# Editing a nanobody against a gluconate 2-dehydrogenase subunit 3 family protein

The binder covered a largely helical surface of aromatic and small residues, edged by polar ones, on a bacterial gluconate 2-dehydrogenase subunit 3 family protein.

Target: MEVLEPAEWDFLMCLARRIVPESSQLDPAGEAEFRAVITGALGARPAAVRRQIGILLKILRWAPVLRYGRPLDRLSPAKQIAALSWFQDGPVTLLRKGFWGLKAMVFMGYYGRAAGAQAVGWKPSFDGNAELERGAGR

Starting nanobody: QVQLVESGGGLVQAGGSLRLSCAASGISSSFDIMAWYRQDPGKQRALVARIEKDGSTYYDDSVKGRFTISRDNAKNTVHLQMNSLKPEDTAVYYCNAVDLKRLAKYWGQGTQVTVSS

A model of the two together, with the target as the first chain:
């Protein structure tokens, strides 16, 4: 069940490698679990949410062209980290909110593999601050 | 600011045991996930074991049955009991803690474990 296109998955994995560098040590089974957790979370949401996430991934991929002349996935690791820090801490509200949502998705995918994804309380939205909603009764 | 401090590493003969400990300071609440990773030279850190706030655990296949992770949520400490150690377990072991509400992760400085044949 495809909740993201192959290019969107490739880019999300690029983000994951910068946000959680230890994810580079996942074997194919671990990567499959990472994708499965995210697929389950996105599959539970309306199609409009999936489209919004795709648009946000494109915005994040291409925004660094304005500063570096290259999209995020073509930058050196150091410049990738700098760009992600600017999204997180910079002046553009859309980038801050969008990045927080994608960071939560990456955390859910990596840390939710053996743990309940509900613990992250992922809340996909361009409009809200990242707010974690815990699963009942942990 | 949050700091993680590992202890308990050292040199041990194959077949022996070590108990690693990690204490967190600078935070008043417990972490959602605490874990141990280890790092071979030239590679990224690899997960050895993790434990969630509710006590749920995960182990890498290479250490199942030999290593036991435990935590004390009130003290924000995590332990790794390592039994039946093999030379292949030689690595720098890192304590890791994750605060899911803040989407923050923290690392200790690492402790060397050396298993001689």
């Amino acid at each position: 069940m495809e909740v993201l296109e192959p290019a969107e998955w490739d880019f999300l994995m690029c983000l994951a490698r910068r946000i959680v560098p230890e994810s580079s040590q996942l074997d194919p089974a671990g990567e499959a679990e990472f994708r499965a957790v995210i697929t389950g979370a996105l599959g539970a949401r309306p199609a409009a949410v999936r489209r919004q996430i795709g648009i946000l991934l494109k915005i994040l991929r291409w925004a660094p062209v304005l500063r570096y002349g290259r999209p995020l996935d073509r930058l050196s690791p150091a410049k990738q980290i700098a760009a992600l820090s600017w999204f997180q801490d910079g002046p553009v509200t859309l980038l801050r909110k969008g990045f927080w949502g994608l960071k939560a998705m990456v955390f859910m995918g990596y840390y939710g593999r053996a743990a309940g994804a509900q613990a992250v309380g992922w809340k996909p939205s361009f409009d809200g601050n990242a707010e974690l909603e815990r699963g009942a009764g942990r | 600011q949050v700091q993680l401090v590992e202890s308990g590493g050292g040199l041990v003969q194959a077949g022996g045991s070590l108990r690693l400990s990690c204490a967190a300071s600078g935070i008043s609440s417990s972490f959602d996930i605490m874990a141990w990773y280890r790092q071979d030279p030239g590679k990224q850190r690899a997960l050895v074991a993790r434990i969630e706030k509710d006590g749920s655990t995960y182990y890498d296949d290479s250490v199942k049955g030999r290593f036991t992770i435990s935590r004390d949520n009130a003290k924000n400490t995590v332990h790794l009991q390592m039994n039946s150690l093999k030379p292949e377990d030689t690595a720098v072991y890192y304590c890791n803690a994750v605060d899911l509400k803040r989407l923050a992760k923290y690392w200790g400085q690492g402790t060397q474990v050396t298993v001689s044949s």

All structures and binding changes here were predicted, not measured. Numbering runs sequentially along each chain, with no antibody scheme, and residues belong to the binder unless marked as the target's.

Initially, CDR3 residues V98, L100 and L103 lay against target F107, CDR2 reached target Y111, A114 and A115, and framework Y37 and W107 rested on target E22. Each round modified the incumbent, the best design so far.

## Round 1

The edits were E to A at position 52, Y to D at 58 and A to L at 104. Predicted affinity improved over the starting design, and this variant became the incumbent.

In CDR2, E52 and Y58 had rested on target A115 and A114; their smaller replacements only grazed that stretch. D58 put a negative charge near target R113, and CDR3's L104 brushed target K103 and F107. The pose shifted, and R50 stopped packing on target Y111. Less CDR2 bulk may have helped, though the contacts offered no clear explanation.

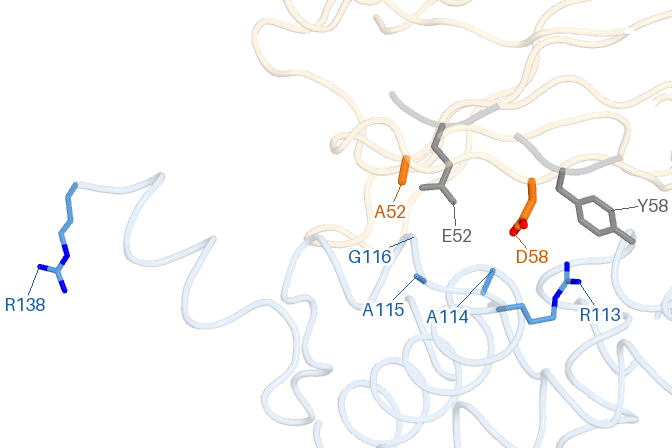
Binder edits E52A and Y58D near target R113 to G116, with old side chains gray, new ones orange and target residues blue. Throughout, dashed lines are the polar contacts of just the one model drawn; the text counts only contacts that most of the models share.

## Round 2

With R to Y at position 50, D to W at 58 and L to P at 104, predicted affinity fell far below the incumbent's.

No reliable pose emerged. R50 had hydrogen-bonded to the backbone of target Y111 and R113, which tyrosine probably could not reproduce. Tryptophan also added bulk to CDR2, and proline constrained CDR3.

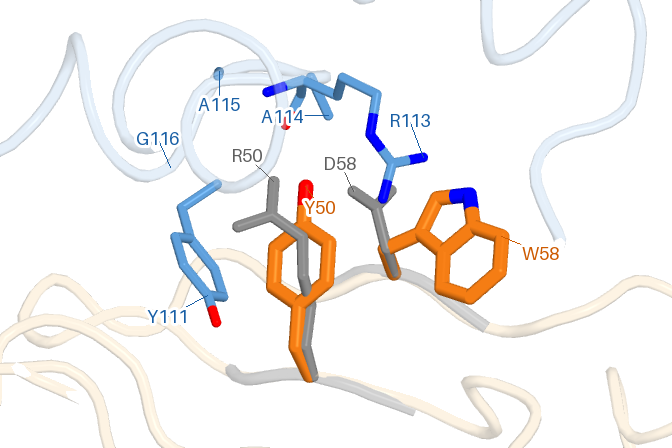
R50Y and D58W, overlaid on the earlier pose, near target Y111, R113 and A114.

## Round 3

The model suggested that D to R at position 32 with L to F at 103 left affinity much lower than before.

The variant could not be placed confidently. D32 in CDR1 had no stable contact, whereas L103 had nestled among target W100, K103, A104 and F107. Phenylalanine may have overfilled that site, although the charge reversal could also have mattered.

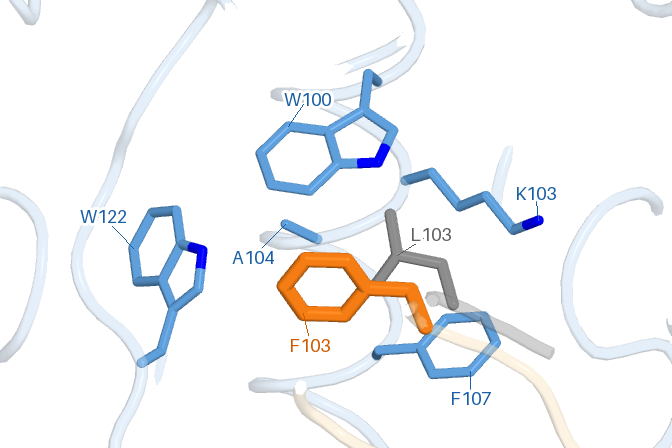
L103F beside target W100, K103, A104 and F107.

## Round 4

Next came I to R at position 33 and R to K at 50. The prediction was a steep decline from the incumbent.

R33 lay more fully against target Y111 than isoleucine had, but K50 rested on target A114 without arginine's backbone hydrogen bonds. The pose moved, with framework R45 gaining a bond to target Q25 and Y37 losing its bond to target Y110. The displaced hydrogen bonds may have outweighed the extra packing.

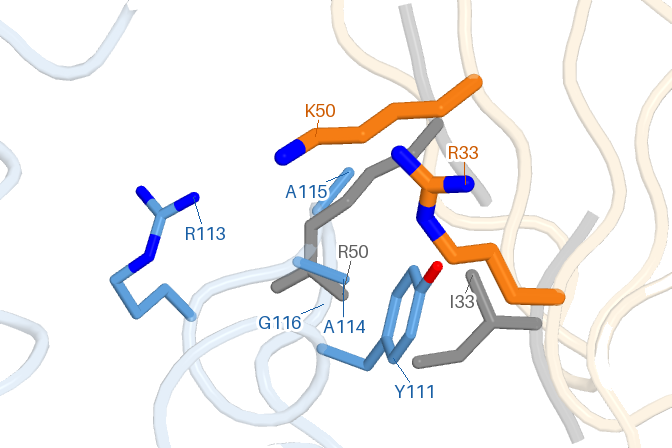
R50K and I33R near target Y111 and R113 to G116.

## Round 5

The variant with R to D at position 50 and L to N at 100 had sharply decreased predicted affinity.

Its pose was unresolved. Aspartate cannot donate hydrogen bonds to backbone carbonyls as arginine can, and asparagine put a polar group where L100 had met target F107, Y111 and W122. Either could account for the loss.

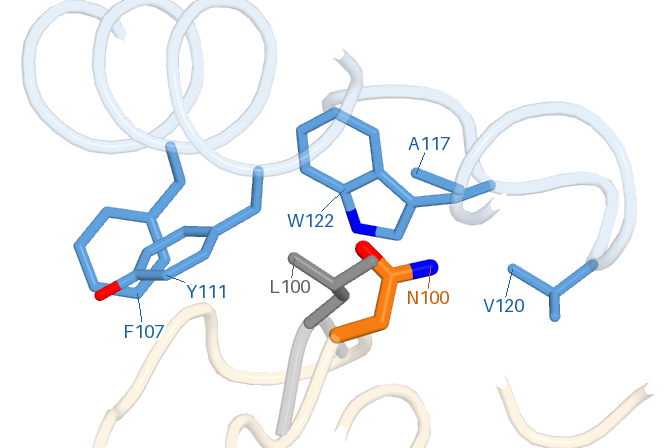
L100N, overlaid on the earlier pose, near target F107, Y111 and W122.

## Round 6

According to the model, R to K at position 50, L to I at 100 and L to F at 103 left affinity far lower.

No trustworthy pose was found. Though chemically conservative, these edits altered the backbone-bonding residue and both leucines on the aromatic patch at once, so the cause stayed unclear.

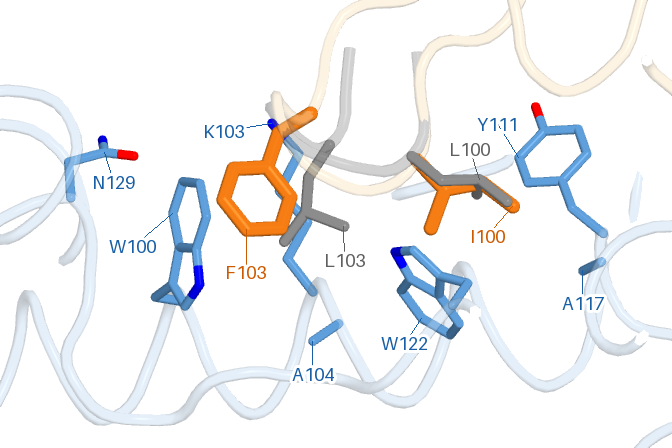
L103F and L100I, overlaid on the earlier pose, near target W100, A104, Y111 and W122.

## Round 7

For I to V at position 33 and L to I at 100, the predicted result was a decline from the incumbent.

V33 skimmed target Y111 just as isoleucine had. I100 kept target Y111 but exchanged target F107 and W122 for V120, while K105 left target V20. Branching next to the backbone may have made isoleucine a poorer fit against the rings.

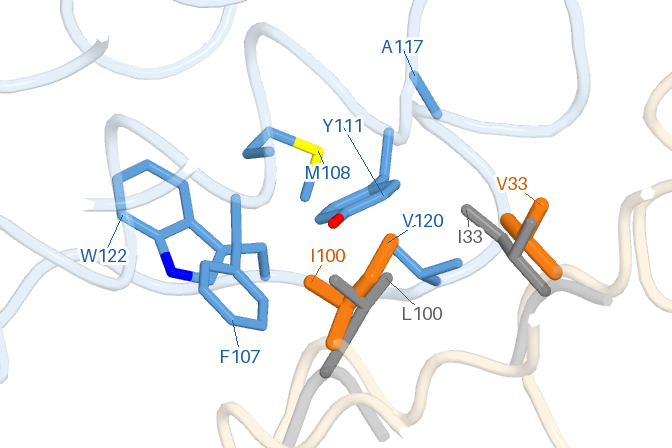
L100I and I33V near target F107, Y111, V120 and W122.

## Round 8

Changing D to E at position 58 and L to V at 100 greatly decreased predicted affinity.

The longer E58 formed a salt bridge with target R113, but V100 gave up leucine's aromatic packing and only grazed target Y111. The pose shifted, and K105 left target F107. The salt bridge apparently could not compensate for the lost hydrophobic contact.

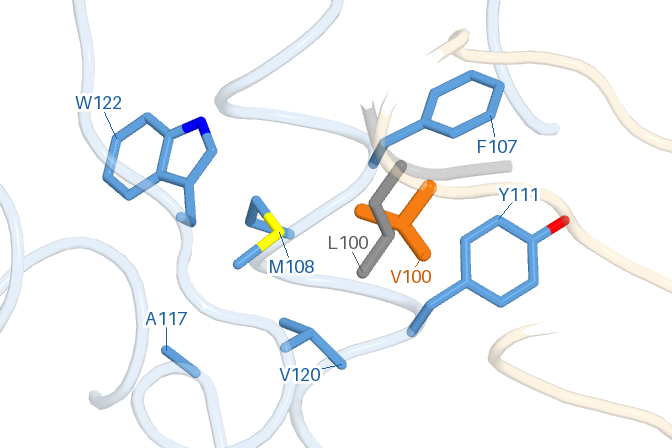
L100V near target F107, Y111 and W122.

## Round 9

The model put affinity much lower after K to M at position 53, V to Y at 98 and L to F at 103.

There was no dependable pose. K53 had made no lasting contact, but V98 and L103 both sat against target F107, where larger rings plausibly caused crowding.

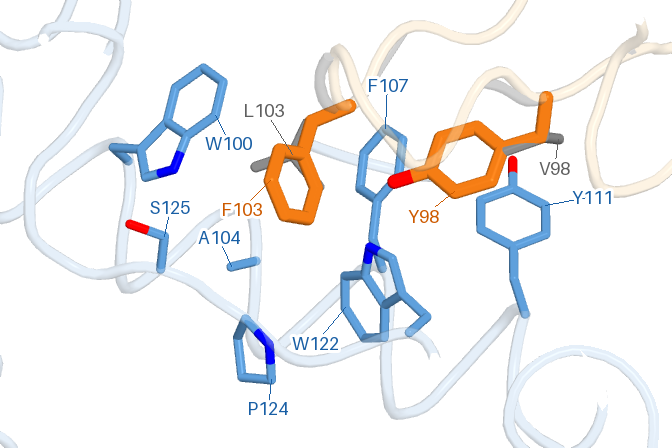
L103F and V98Y, overlaid on the earlier pose, near target W100, F107 and Y111.

## Round 10

The edits were R to K at position 50 and L to M at 100. Predicted affinity improved, giving a new incumbent.

K50 preserved the backbone bonds to target Y111 and R113 and added packing on target A115, despite sitting near the positive charge of target R113. M100 held target F107 and Y111 while releasing target W122. Its flexible, unbranched chain may have suited the rings. Lysine had also appeared in rounds 4 and 6, so its value probably depended on the accompanying edits.

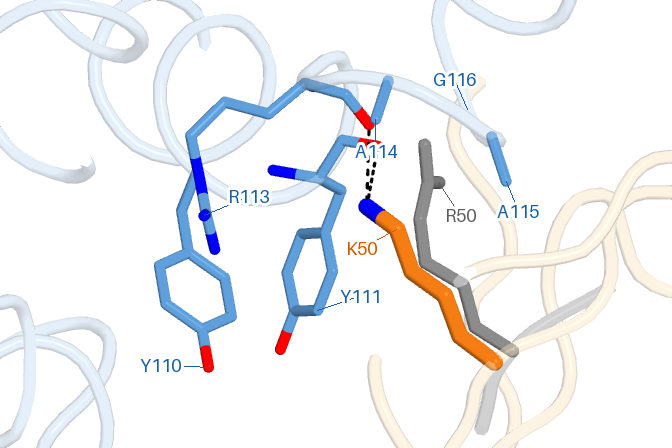
R50K beside target Y111, R113 and A115.

## Round 11

A variant carrying D to A at position 58 and L to F at 104 had lower predicted affinity than the incumbent.

D58 had come to rest on target A114, which alanine only brushed, and F104 merely grazed target F107. K50 gained a backbone bond to target A115, but S56 lost its packing there and M100 left target Y111. Looser packing was a plausible cause.

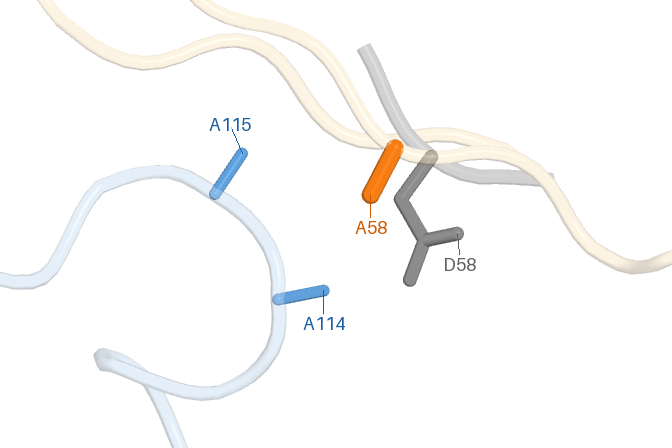
D58A beside target A114 and A115.

## Round 12

The model suggested that D to L at position 54 and K to D at 105 left affinity higher than before, so both were kept.

D54 had lacked a steady partner; L54 lay against target Q118 and hydrogen-bonded to it through the backbone, and A52 also reached that glutamine. K105 had bonded to the backbone of target I19 and touched target V20 and F107. D105 kept target F107, hydrogen-bonded to target Y111 and formed a salt bridge with target R138. Both sites gained partners, so either could have driven the gain.

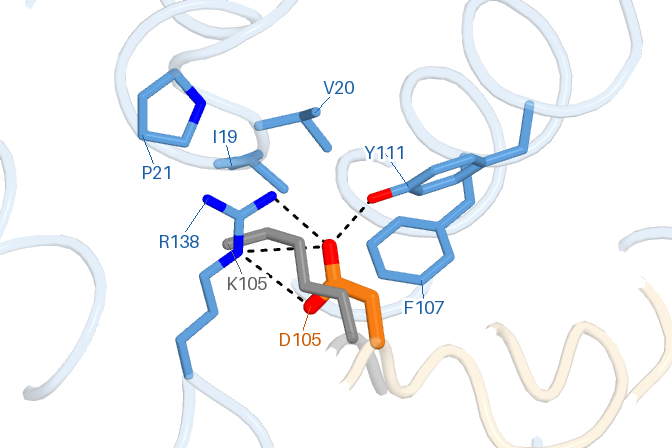
K105D near target V20, F107, Y111 and R138.

## Round 13

With K to E at position 50, A to H at 52 and S to V at 56, the prediction was a large decline.

The complex had no convincing pose. Glutamate removed the donor for the target backbone, histidine added bulk beside target Q118, and valine removed the hydroxyl of S56, which had hydrogen-bonded to that residue. Any of these could have unsettled CDR2.

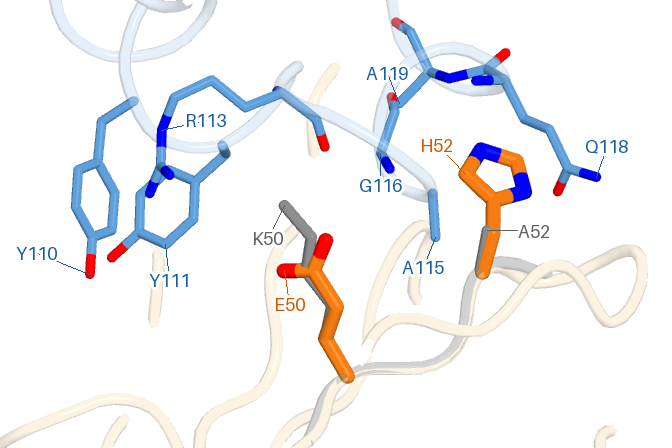
K50E and A52H, overlaid on the earlier pose, near target Y111, R113 and Q118.

## Round 14

The variant with R to P at position 102 and L to G at 103 fell far below the incumbent in predicted affinity.

Position 102 touched the target only lightly either way. G103 kept the backbone bond to target K103 but lost all of leucine's packing. L104 reached target W100, while A52 and L54 lost contacts with target Q118. The missing leucine was the likelier cause, though proline may have reshaped the loop.

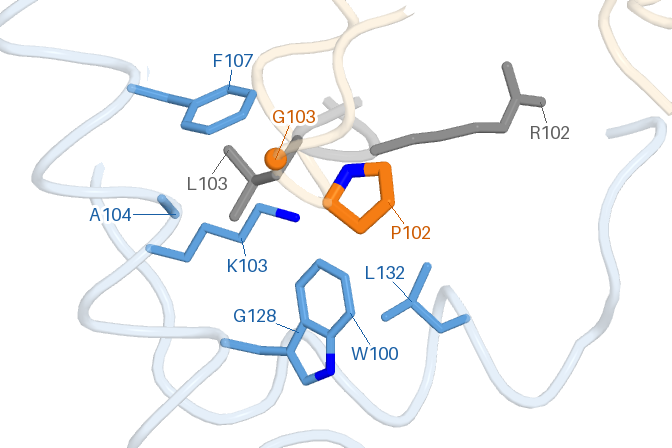
L103G and R102P near target W100, K103, A104 and F107.

## Round 15

Modelled affinity ended much lower after K to R at position 50, D to Y at 58 and L to A at 104.

No pose could be trusted. These edits restored starting residues where K50 had bonded to the target backbone, D58 had rested on target A114 and A115, and L104 on target A136. The original residues may no longer have suited the remodelled loops.

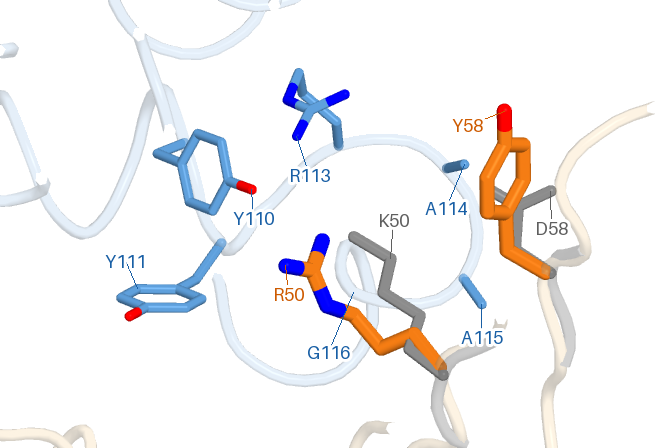
K50R and D58Y, overlaid on the earlier pose, near target Y111, R113, A114 and A115.

## Round 16

For T to L at position 57 and M to L at 100, predicted affinity declined from the incumbent.

L57 lost threonine's light touch on target A115. M100 had spanned target F107, M108, Y111 and A119, whereas leucine moved to target V120 and W122. As the pose shifted, I33 left target Y111 and Y37 left target E22. Methionine probably held the binder in a better position.

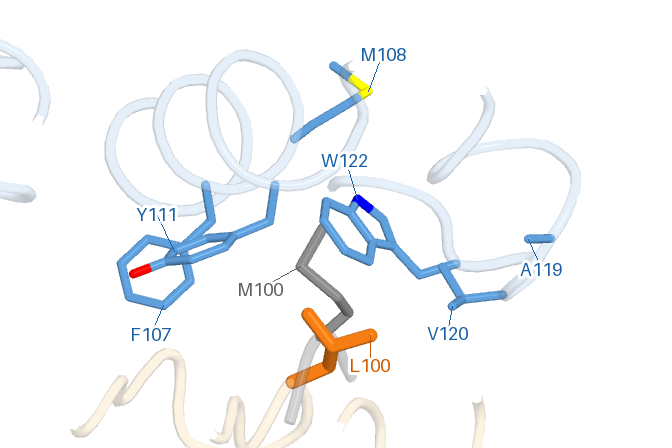
M100L near target F107, M108, Y111, V120 and W122.

## What this target wants

The best design came from round 12 and included the edits of rounds 1 and 10. It had a confidently modelled interface and far better predicted binding than the start.

Final nanobody: QVQLVESGGGLVQAGGSLRLSCAASGISSSFDIMAWYRQDPGKQRALVAKIAKLGSTDYDDSVKGRFTISRDNAKNTVHLQMNSLKPEDTAVYYCNAVDMKRLLDYWGQGTQVTVSS

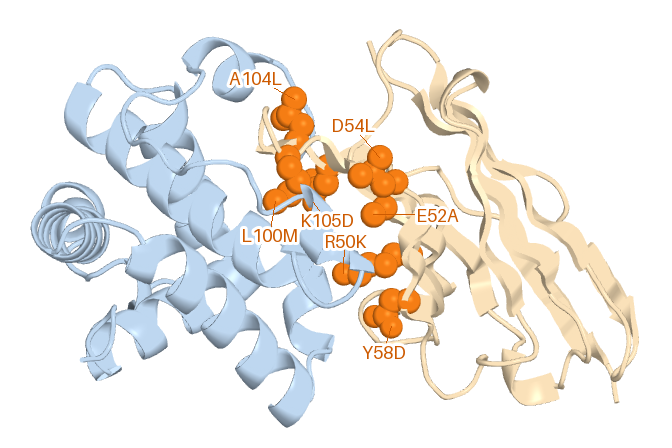
The final complex, with the target pale blue, the binder pale orange and side chains that differ from the start as orange spheres.

No edit was tested alone, so individual preferences remain inferences. The predictions favored aliphatic CDR3 side chains against the aromatic patch of target W100, F107 and Y111: V98, a flexible M100 and L103, supported by I33 from CDR1. Beside them, they favored L104 and an acidic D105 pairing with target Y111 and R138.

In CDR2, they favored a long hydrogen-bond donor at 50, finally lysine, for the target backbone; A52, L54 and S56 around target Q118; and a compact D58 against target A114 and A115. Framework Y37, R45 and W107 held target E22, with Y37 also bonding to target Y110.

The predictions disfavored variants with acidic or aromatic residues at 50, aromatics introduced at 58 or 98, polar or beta-branched residues at 100, and phenylalanine or glycine at 103.